# Fitting a minibinder to an ACT domain-containing protein

The binder covers a surface made of target strands, with helices and loops alongside, where nonpolar side chains lie among charged groups and accessible backbone. The target is an ACT domain-containing protein from Eubacteriales, and the binder is a 71-residue minibinder.

Target sequence: MQLQQISVFLENKSGRLSRVTQLLKESDIDILALCVADSNEYGILRMIVDKPAKAMEELEKAKFTVSLTQVIGVAIPDNAGGLSTVIELLAKQHISMEYIYAFTSRKIGEAIIILRVEDTQSAIDILTSHNVKLITHKEFLRE

Starting binder: MDELRARDVVVSYSAARDPNGRLYAVVVVRRNGRIIGVTIYYKVDGRFRDRDDALRYARRNAAIFLELYSQ

Structure prediction before any mutation:
């Protein structure tokens, strides 16, 4: 059970990140979490949004190169302690982590951690066996 | 203190090691003193060579975050 992440690939980084955020705002799409990364030839903007299908449609109409990626979402009660705990758990179990980003829920003092790992199923099994709450997109949106 | 600032946004950047000794980059976004986001980056096709390598990557991404959040 995983969340949908939108990745936008930007060949020319100058000015294009603000175009993406403006387009989503104009389309009444909330960005719930975001992460940026600079790769060799491209910038990558990764997002969790409240309306992923609409966001994909609007970004494609605007001619952005986009993809949809499944990522693990987990809920923890405290961002500061919870993030370290998840990193330590997965690292000790030798799960290769690619990136992690975290944000607070708008309505609750709960932190949401978004994980991209090499071995997704092993990470899910480890998290579940340690009673870490995995979140669905539906649960995420109700918050 | 490794920070970038504009308006009510402060973006802190740093590097840390996980329990296996692998370096990762850290970016923290604050608005009006409140943390609103944290990002962790591992190097996909290898390892950061040293703390300065990870820190340079963290700072480069922090600048992008600052631009996005401060408009």
């Amino acid at each position: 059970m995983q969340l949908q992440q939108i990745s936008v690939f930007l060949e020319n980084k100058s000015g294009r990140l603000s175009r993406v955020t403006q387009l989503l705002k104009e389309s009444d799409i909330d960005i719930l979490a975001l992460c940026v990364a600079d790769s060799n030839e491209y910038g990558i903007l990764r997002m969790i949004v409240d309306k992923p299908a609409k966001a994909m449609e609007e970004l494609e109409k605007a001619k952005f190169t986009v993809s949809l990626t499944q990522v693990i979402g987990v809920a923890i009660p405290d961002n500061a302690g919870g993030l370290s705990t998840v990193i330590e758990l997965l690292a000790k179990q030798h799960i290769s982590m690619e990136y992690i980003y975290a944000f607070t829920s708008r309505k609750i003092g709960e932190a949401i951690i978004i994980l991209r790992v090499e071995d997704t199923q092993s990470a899910i099994d480890i998290l579940t066996s340690h009673n870490v709450k995995l979140i669905t997109h539906k649960e995420f949106l109700r918050e | 203190m490794d920070e970038l600032r504009a308006r009510d946004v402060v973006v802190s950047y740093s590097a840390a090691r996980d329990p296996n000794g692998r370096l990762y980059a850290v970016v923290v976004v604050r608005r009006n003193g409140r943390i609103i986001g944290v990002t962790i980056y591992y190097k996909v096709d290898g390892r950061f060579r040293d703390r300065d390598d990870a820190l340079r990557y963290a700072r480069r991404n922090a600048a992008i975050f600052l631009e996005l959040y401060s408009q």

All structures here are computed, and every effect reflects how a prediction rates the interface, with nothing measured.

At the start, the binder's fourth strand pairs with the backbone of target E98, I100 and A102. Its helix lies across target L34 to D38, and a loop reaches target A91. Each variant is made from the working design, the best so far, and its replacements are kept only if it ranks higher.

## N20D and V38H

Problem: What happens with aspartate in the loop and histidine in the fourth strand?

Solution: N20D with V38H scores far below the working design. Binder N20 originally hydrogen-bonds to the backbone of target A91, while binder V38 meets target L83 and pairs with A102. The variant cannot be placed reliably, so neither replacement can be singled out.

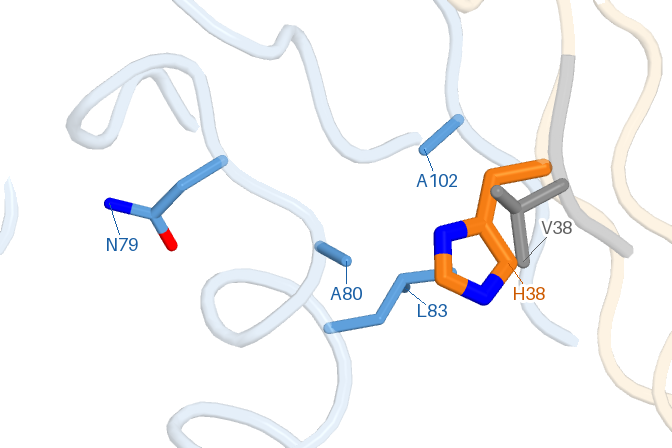
V38H near target N79, A80, L83 and A102, with the old side chain gray, the new one orange and target residues blue. Throughout, dashed lines are the polar contacts of just the one model drawn; the description keeps to bonds found in a majority of the models.

## N61Y

Problem: How does a tyrosine fare at helix position 61?

Solution: N61Y is predicted to impair binding. The asparagine only grazes target V36, A37 and D38. A ring may be too bulky here, although the variant's placement is too uncertain to confirm that.

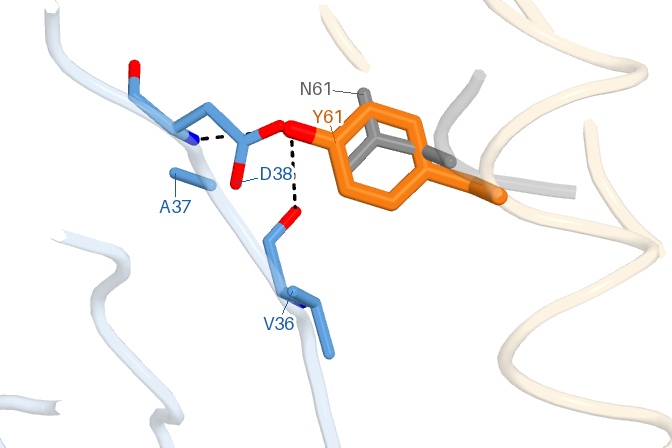
N61Y beside target V36, A37 and D38.

## T39V

Problem: Does the hydroxyl at strand position 39 matter?

Solution: T39V ranks about level with the working design. Valine, similar in shape to threonine, rests against the same target residues, C35 and Y101. Some helix contacts with target D38 and L34 disappear at no evident cost.

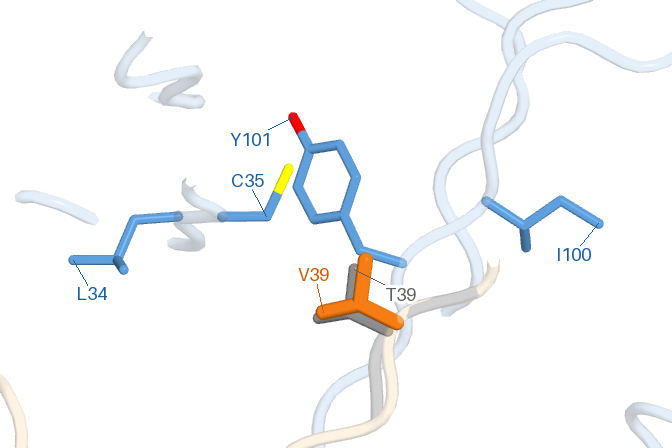
T39V with target L34, C35, I100 and Y101.

## R60A

Problem: What follows from trimming a helix arginine to alanine?

Solution: R60A leaves predicted binding essentially unchanged. The salt bridge to target D38 goes, and alanine hardly reaches that residue, suggesting that the bridge alone contributes little in this design.

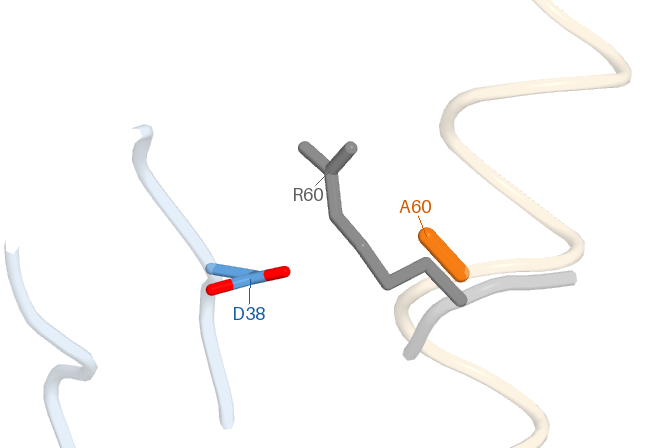
R60A opposite target D38.

## I40R and L68F

Problem: What do a strand arginine and a helix phenylalanine do together?

Solution: I40R with L68F is strongly disfavored by the calculation. Binder I40 sits among target L83, I87 and I100, and binder L68 meets target L17. Burying a charge at position 40 is a plausible cause, but the replacements come together and no dependable pose emerges.

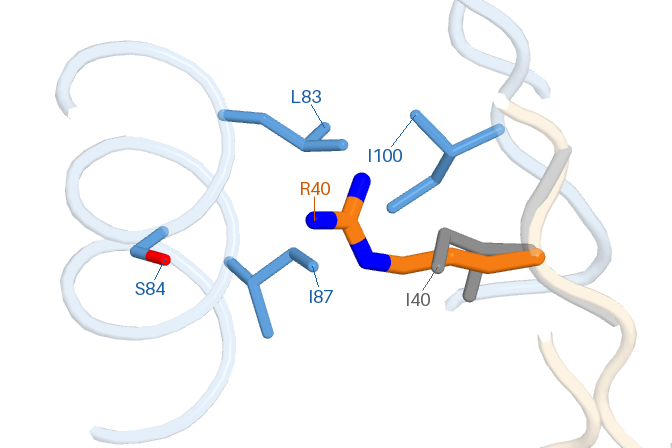
I40R, overlaid on the earlier design's pose, near target L83, S84, I87 and I100.

## F65Y

Problem: What does adding a hydroxyl to the ring at helix position 65 do?

Solution: F65Y is predicted to improve binding and enters the working design. Tyrosine keeps the ring's contacts with target L34, C35 and V36 and adds a hydrogen bond to the V36 backbone, the likely source of the gain.

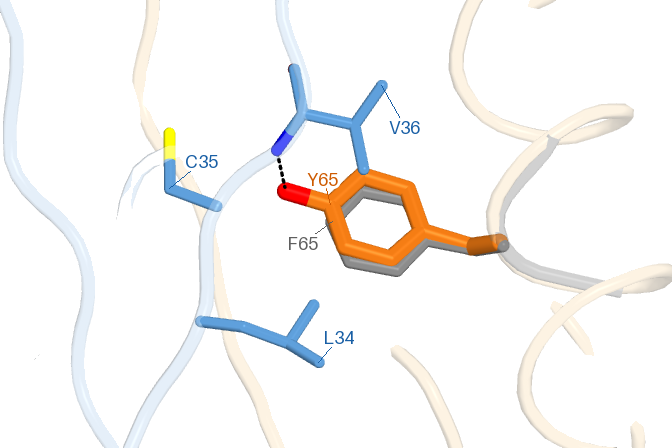
F65Y against target L34, C35 and V36.

## Y41E

Problem: How does glutamate compare with tyrosine at strand position 41?

Solution: Y41E ranks higher and is kept. Tyrosine lies against target V36 and A37 and bonds to the V36 backbone, whereas glutamate forms a salt bridge with target R46. Binder R22 also gains a bond to the backbone of target M97. Pairing the charges appears to outweigh the lost packing.

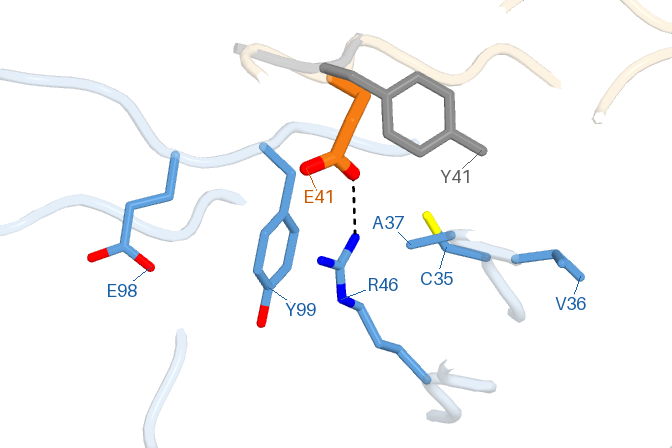
Y41E with target V36, A37, R46 and neighbors.

## E41N

Problem: What if that glutamate becomes a neutral amide?

Solution: E41N is predicted to bind more weakly. The salt bridge with target R46 becomes a hydrogen bond, and new helix bonds to the target backbone do not compensate. Negative charge seems to matter here.

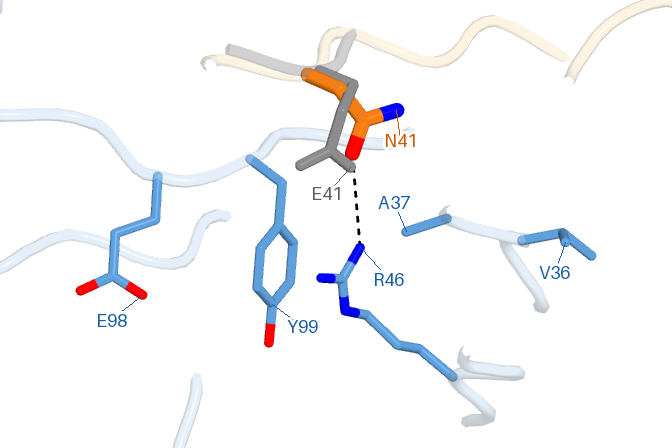
E41N near target R46, E98 and Y99.

## E41D, D45M, N61Q and Y65Q

Problem: How do these strand, loop and helix replacements fare together?

Solution: Combined, E41D, D45M, N61Q and Y65Q rank far lower. Binder D41 still bridges to target R46, and binder Q61 still bonds to the backbone of target D38. Methionine loses the loop's contact with target Y42, along with a like-charge approach to target E41. Binder Q65 gives up the ring's hold on target L34 to V36. This variant alone cannot apportion the loss.

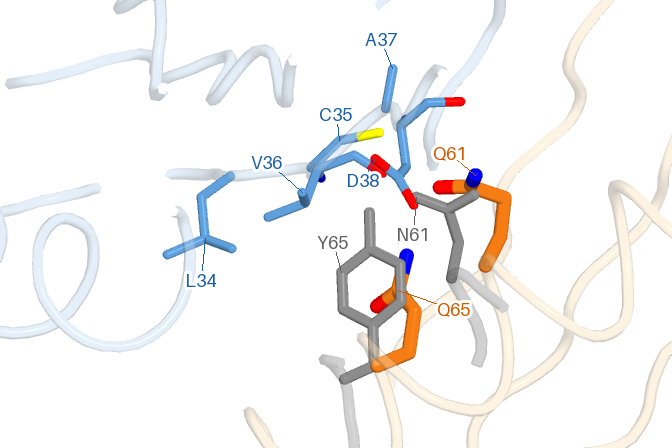
N61Q and Y65Q along target L34 to D38.

## N61Q

Problem: What does glutamine at helix position 61 do by itself?

Solution: N61Q scores far below the working design. Asparagine now touches target D38 and bonds to its backbone, while glutamine bonds to the backbone of target V36 instead. Together with N61Y, this suggests a site sized for a short side chain. It could also account for the preceding result.

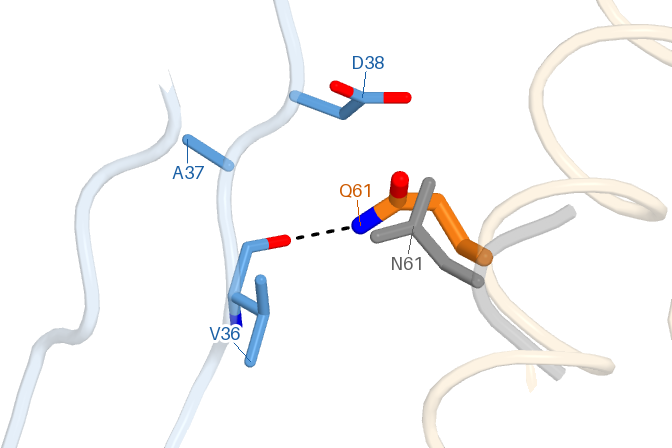
N61Q beside target V36, A37 and D38.

## Y42F and I64R

Problem: What comes of removing a strand hydroxyl and adding a helix charge?

Solution: Y42F with I64R makes no clear difference to the ranking. Phenylalanine preserves the contacts with target M97 and E98. Arginine keeps isoleucine's contacts, reaches target L17 and bridges to target D38, but binder R60 loses its own bridge, so the changes may cancel.

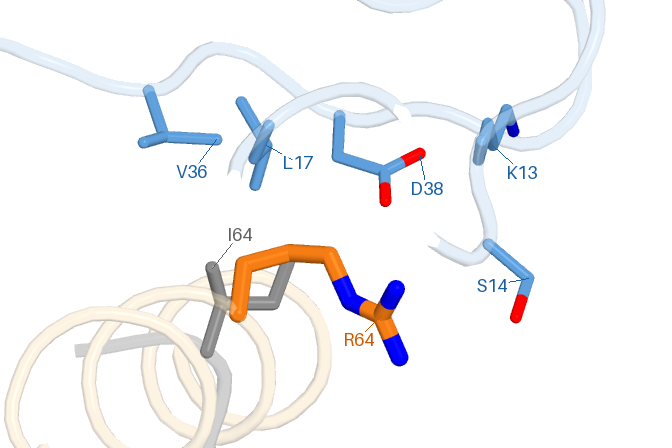
I64R near target L17, V36 and D38.

## Y24F and L68A

Problem: How does the design respond to smaller side chains in the third strand and the helix?

Solution: The calculation disfavors Y24F with L68A. Binder position 24 loses a faint contact with target I87. Alanine gives up leucine's packing against target L34 and only brushes target L17. Reduced nonpolar contact may be responsible, though neither replacement is isolated.

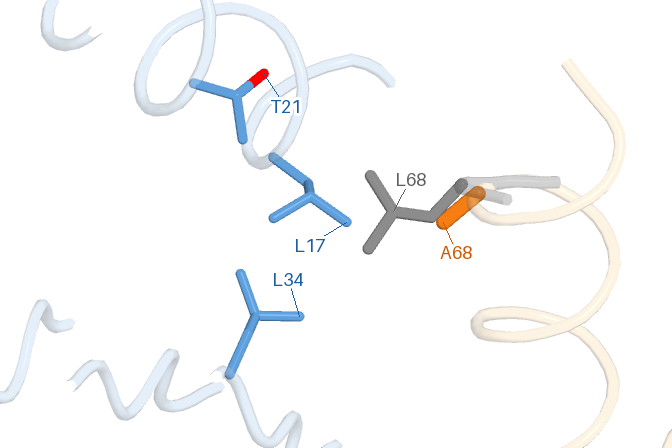
L68A with target L17, T21 and L34.

## V44K

Problem: What does lysine do at loop position 44?

Solution: V44K scores about the same as the working design. Contact with target Y42 gives way to a salt bridge with target E98, apparently an even trade.

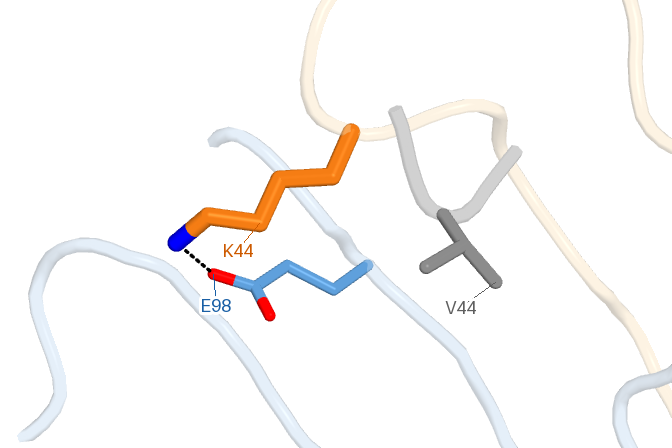
V44K near target E98, with the old binder overlaid on the new pose.

## G37L and V38I

Problem: What is the effect of more nonpolar bulk in the fourth strand?

Solution: G37L with V38I is predicted to bind more tightly, and both are carried forward. Isoleucine keeps the backbone pairing with target A102 and reaches target L83, which valine no longer does in the working design. Leucine, like the glycine before it, only skims the target. Fuller packing probably helps, but the credit belongs to the pair.

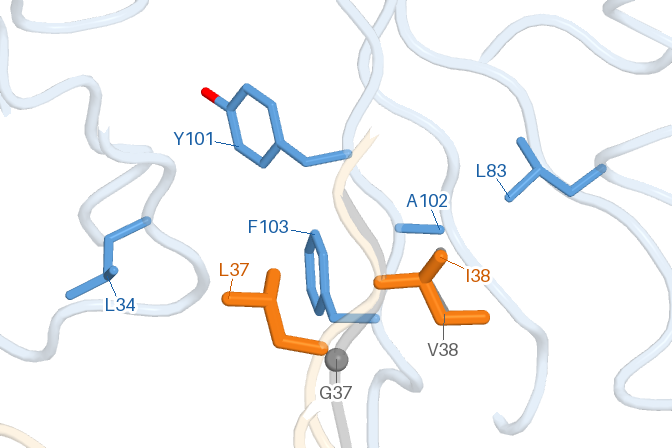
G37L and V38I among target L34, L83, Y101, A102 and F103.

## I38L and Y57I

Problem: How do a strand leucine and a helix isoleucine fare?

Solution: I38L with Y57I ranks lower. Leucine retains the contacts with target L83 and A102, and binder I57 meets target D38 more closely than the tyrosine does, so local contacts do not explain the drop. Farther off, binder D18 and P19 lose contacts with target E88, A91 and K92, which may reflect a shifted pose.

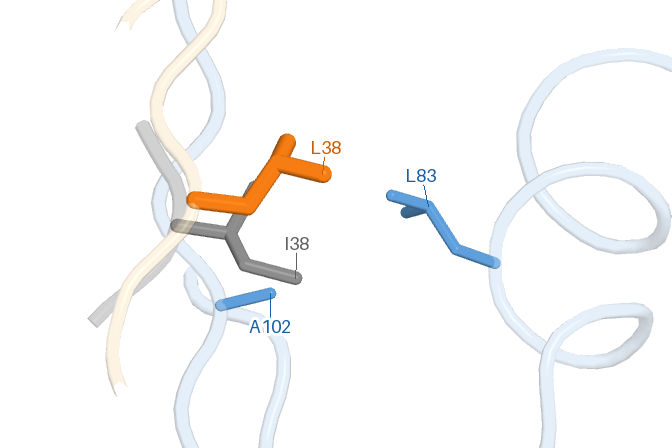
I38L beside target L83 and A102.

## Y69F

Problem: Does the hydroxyl at helix position 69 play a part?

Solution: Y69F is neither favored nor disfavored. Phenylalanine settles against target L34, which tyrosine only grazes, but the closer contact seems to add little.

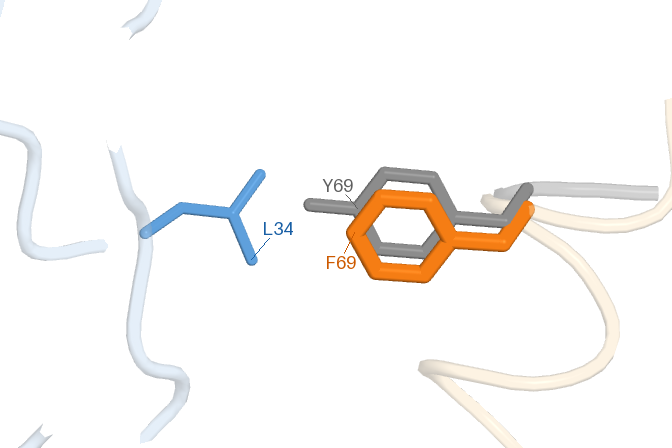
Y69F next to target L34.

## R60K

Problem: How does lysine compare with arginine at helix position 60?

Solution: R60K is predicted to impair binding. By now the arginine hydrogen-bonds to target N12, N40 and the S39 backbone, besides bridging to D38. Lysine keeps the bridge, loses those bonds and lies near the positive target K13. That network is absent when R60A is tried, which may explain the different outcomes.

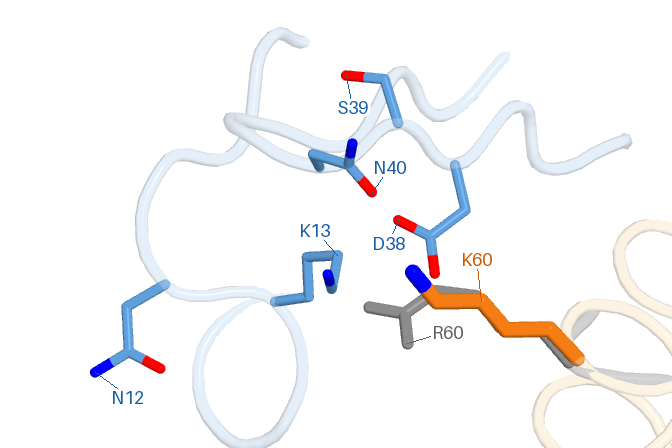
R60K among target N12, K13, D38, S39 and N40.

## Y42F, V44K, I64R and Y65L

Problem: What happens when previously tried replacements are joined by leucine at helix position 65?

Solution: Y42F, V44K, I64R and Y65L together score above the working design, and all are kept. Binder R64 adds a salt bridge to target D38 and a hydrogen bond to target N12. Binder F42 preserves the strand contacts, and binder K44 scarcely reaches target E98. Leucine retains only the packing against target V36, so tyrosine's hydrogen bond is dispensable in this setting. The arginine's new bonds may help, but no replacement can claim the gain alone.

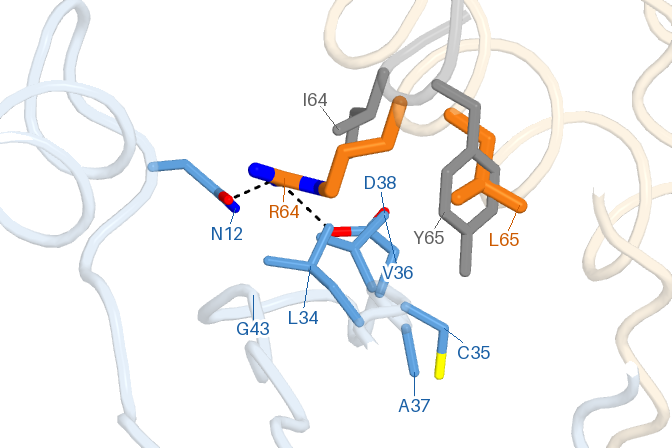
I64R and Y65L with target N12, V36, D38 and neighbors.

## I36E

Problem: What does a negative charge do at strand position 36?

Solution: With I36E, predicted binding stays about the same, and so the working design stands. Both side chains make only glancing contact with target A102 and F103, which probably explains the indifference.

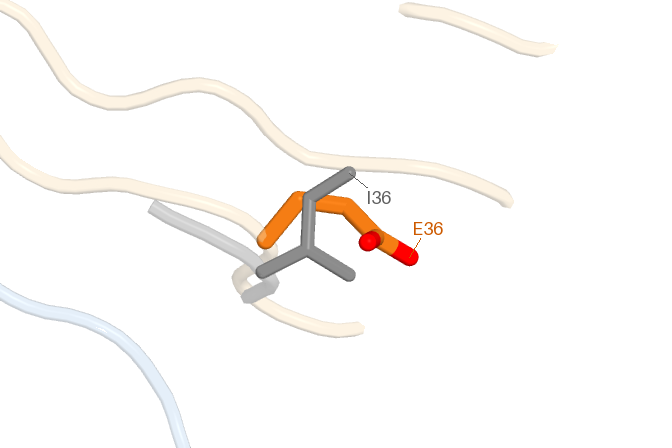
I36E, with no target residue close enough to be drawn.

## What the predictions favor

The best design carries G37L, V38I, Y41E, Y42F, V44K, I64R and F65L relative to the start. It ranks far higher than the starting binder, and its interface is predicted with confidence.

Final binder: MDELRARDVVVSYSAARDPNGRLYAVVVVRRNGRIILITIEFKKDGRFRDRDDALRYARRNAARLLELYSQ

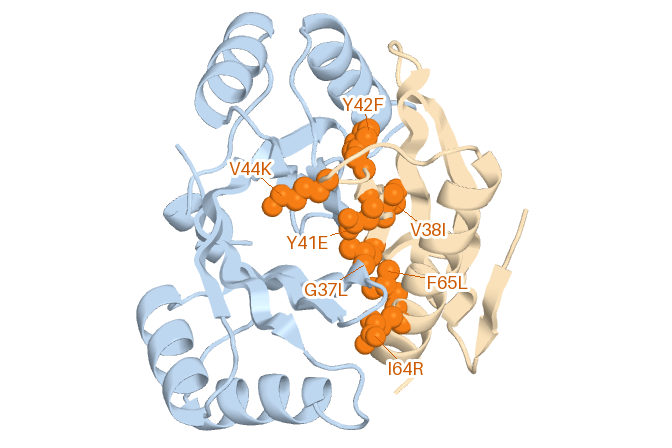
The final complex, with the target pale blue, the binder pale orange and side chains that differ from the start as orange spheres.

The predictions favor a binder strand whose positions 38, 40 and 42 pair with the backbone of target A102, I100 and E98. Isoleucines at 38 and 40 cover target L83, an aromatic ring at 42 meets target M97, and glutamate at 41 complements target R46. Binder residues 18 to 20 hold the region around target A91.

On the binder helix, the calculation prefers a short asparagine at 61 for the backbone of target D38, and arginine over lysine at 60. The best combination adds arginine at 64 for target D38 and N12, with leucines at 65 and 68 covering the nonpolar patch of target L17, L34 and V36. Tyrosine also suits position 65.

The clearest replacements to avoid are glutamine or tyrosine at binder position 61, asparagine at 41 and lysine at 60. Histidine or leucine at 38, arginine at 40 and alanine at 68 are also suspect, though each is disfavored only alongside another replacement. An added salt bridge or contact does not by itself ensure tighter predicted binding.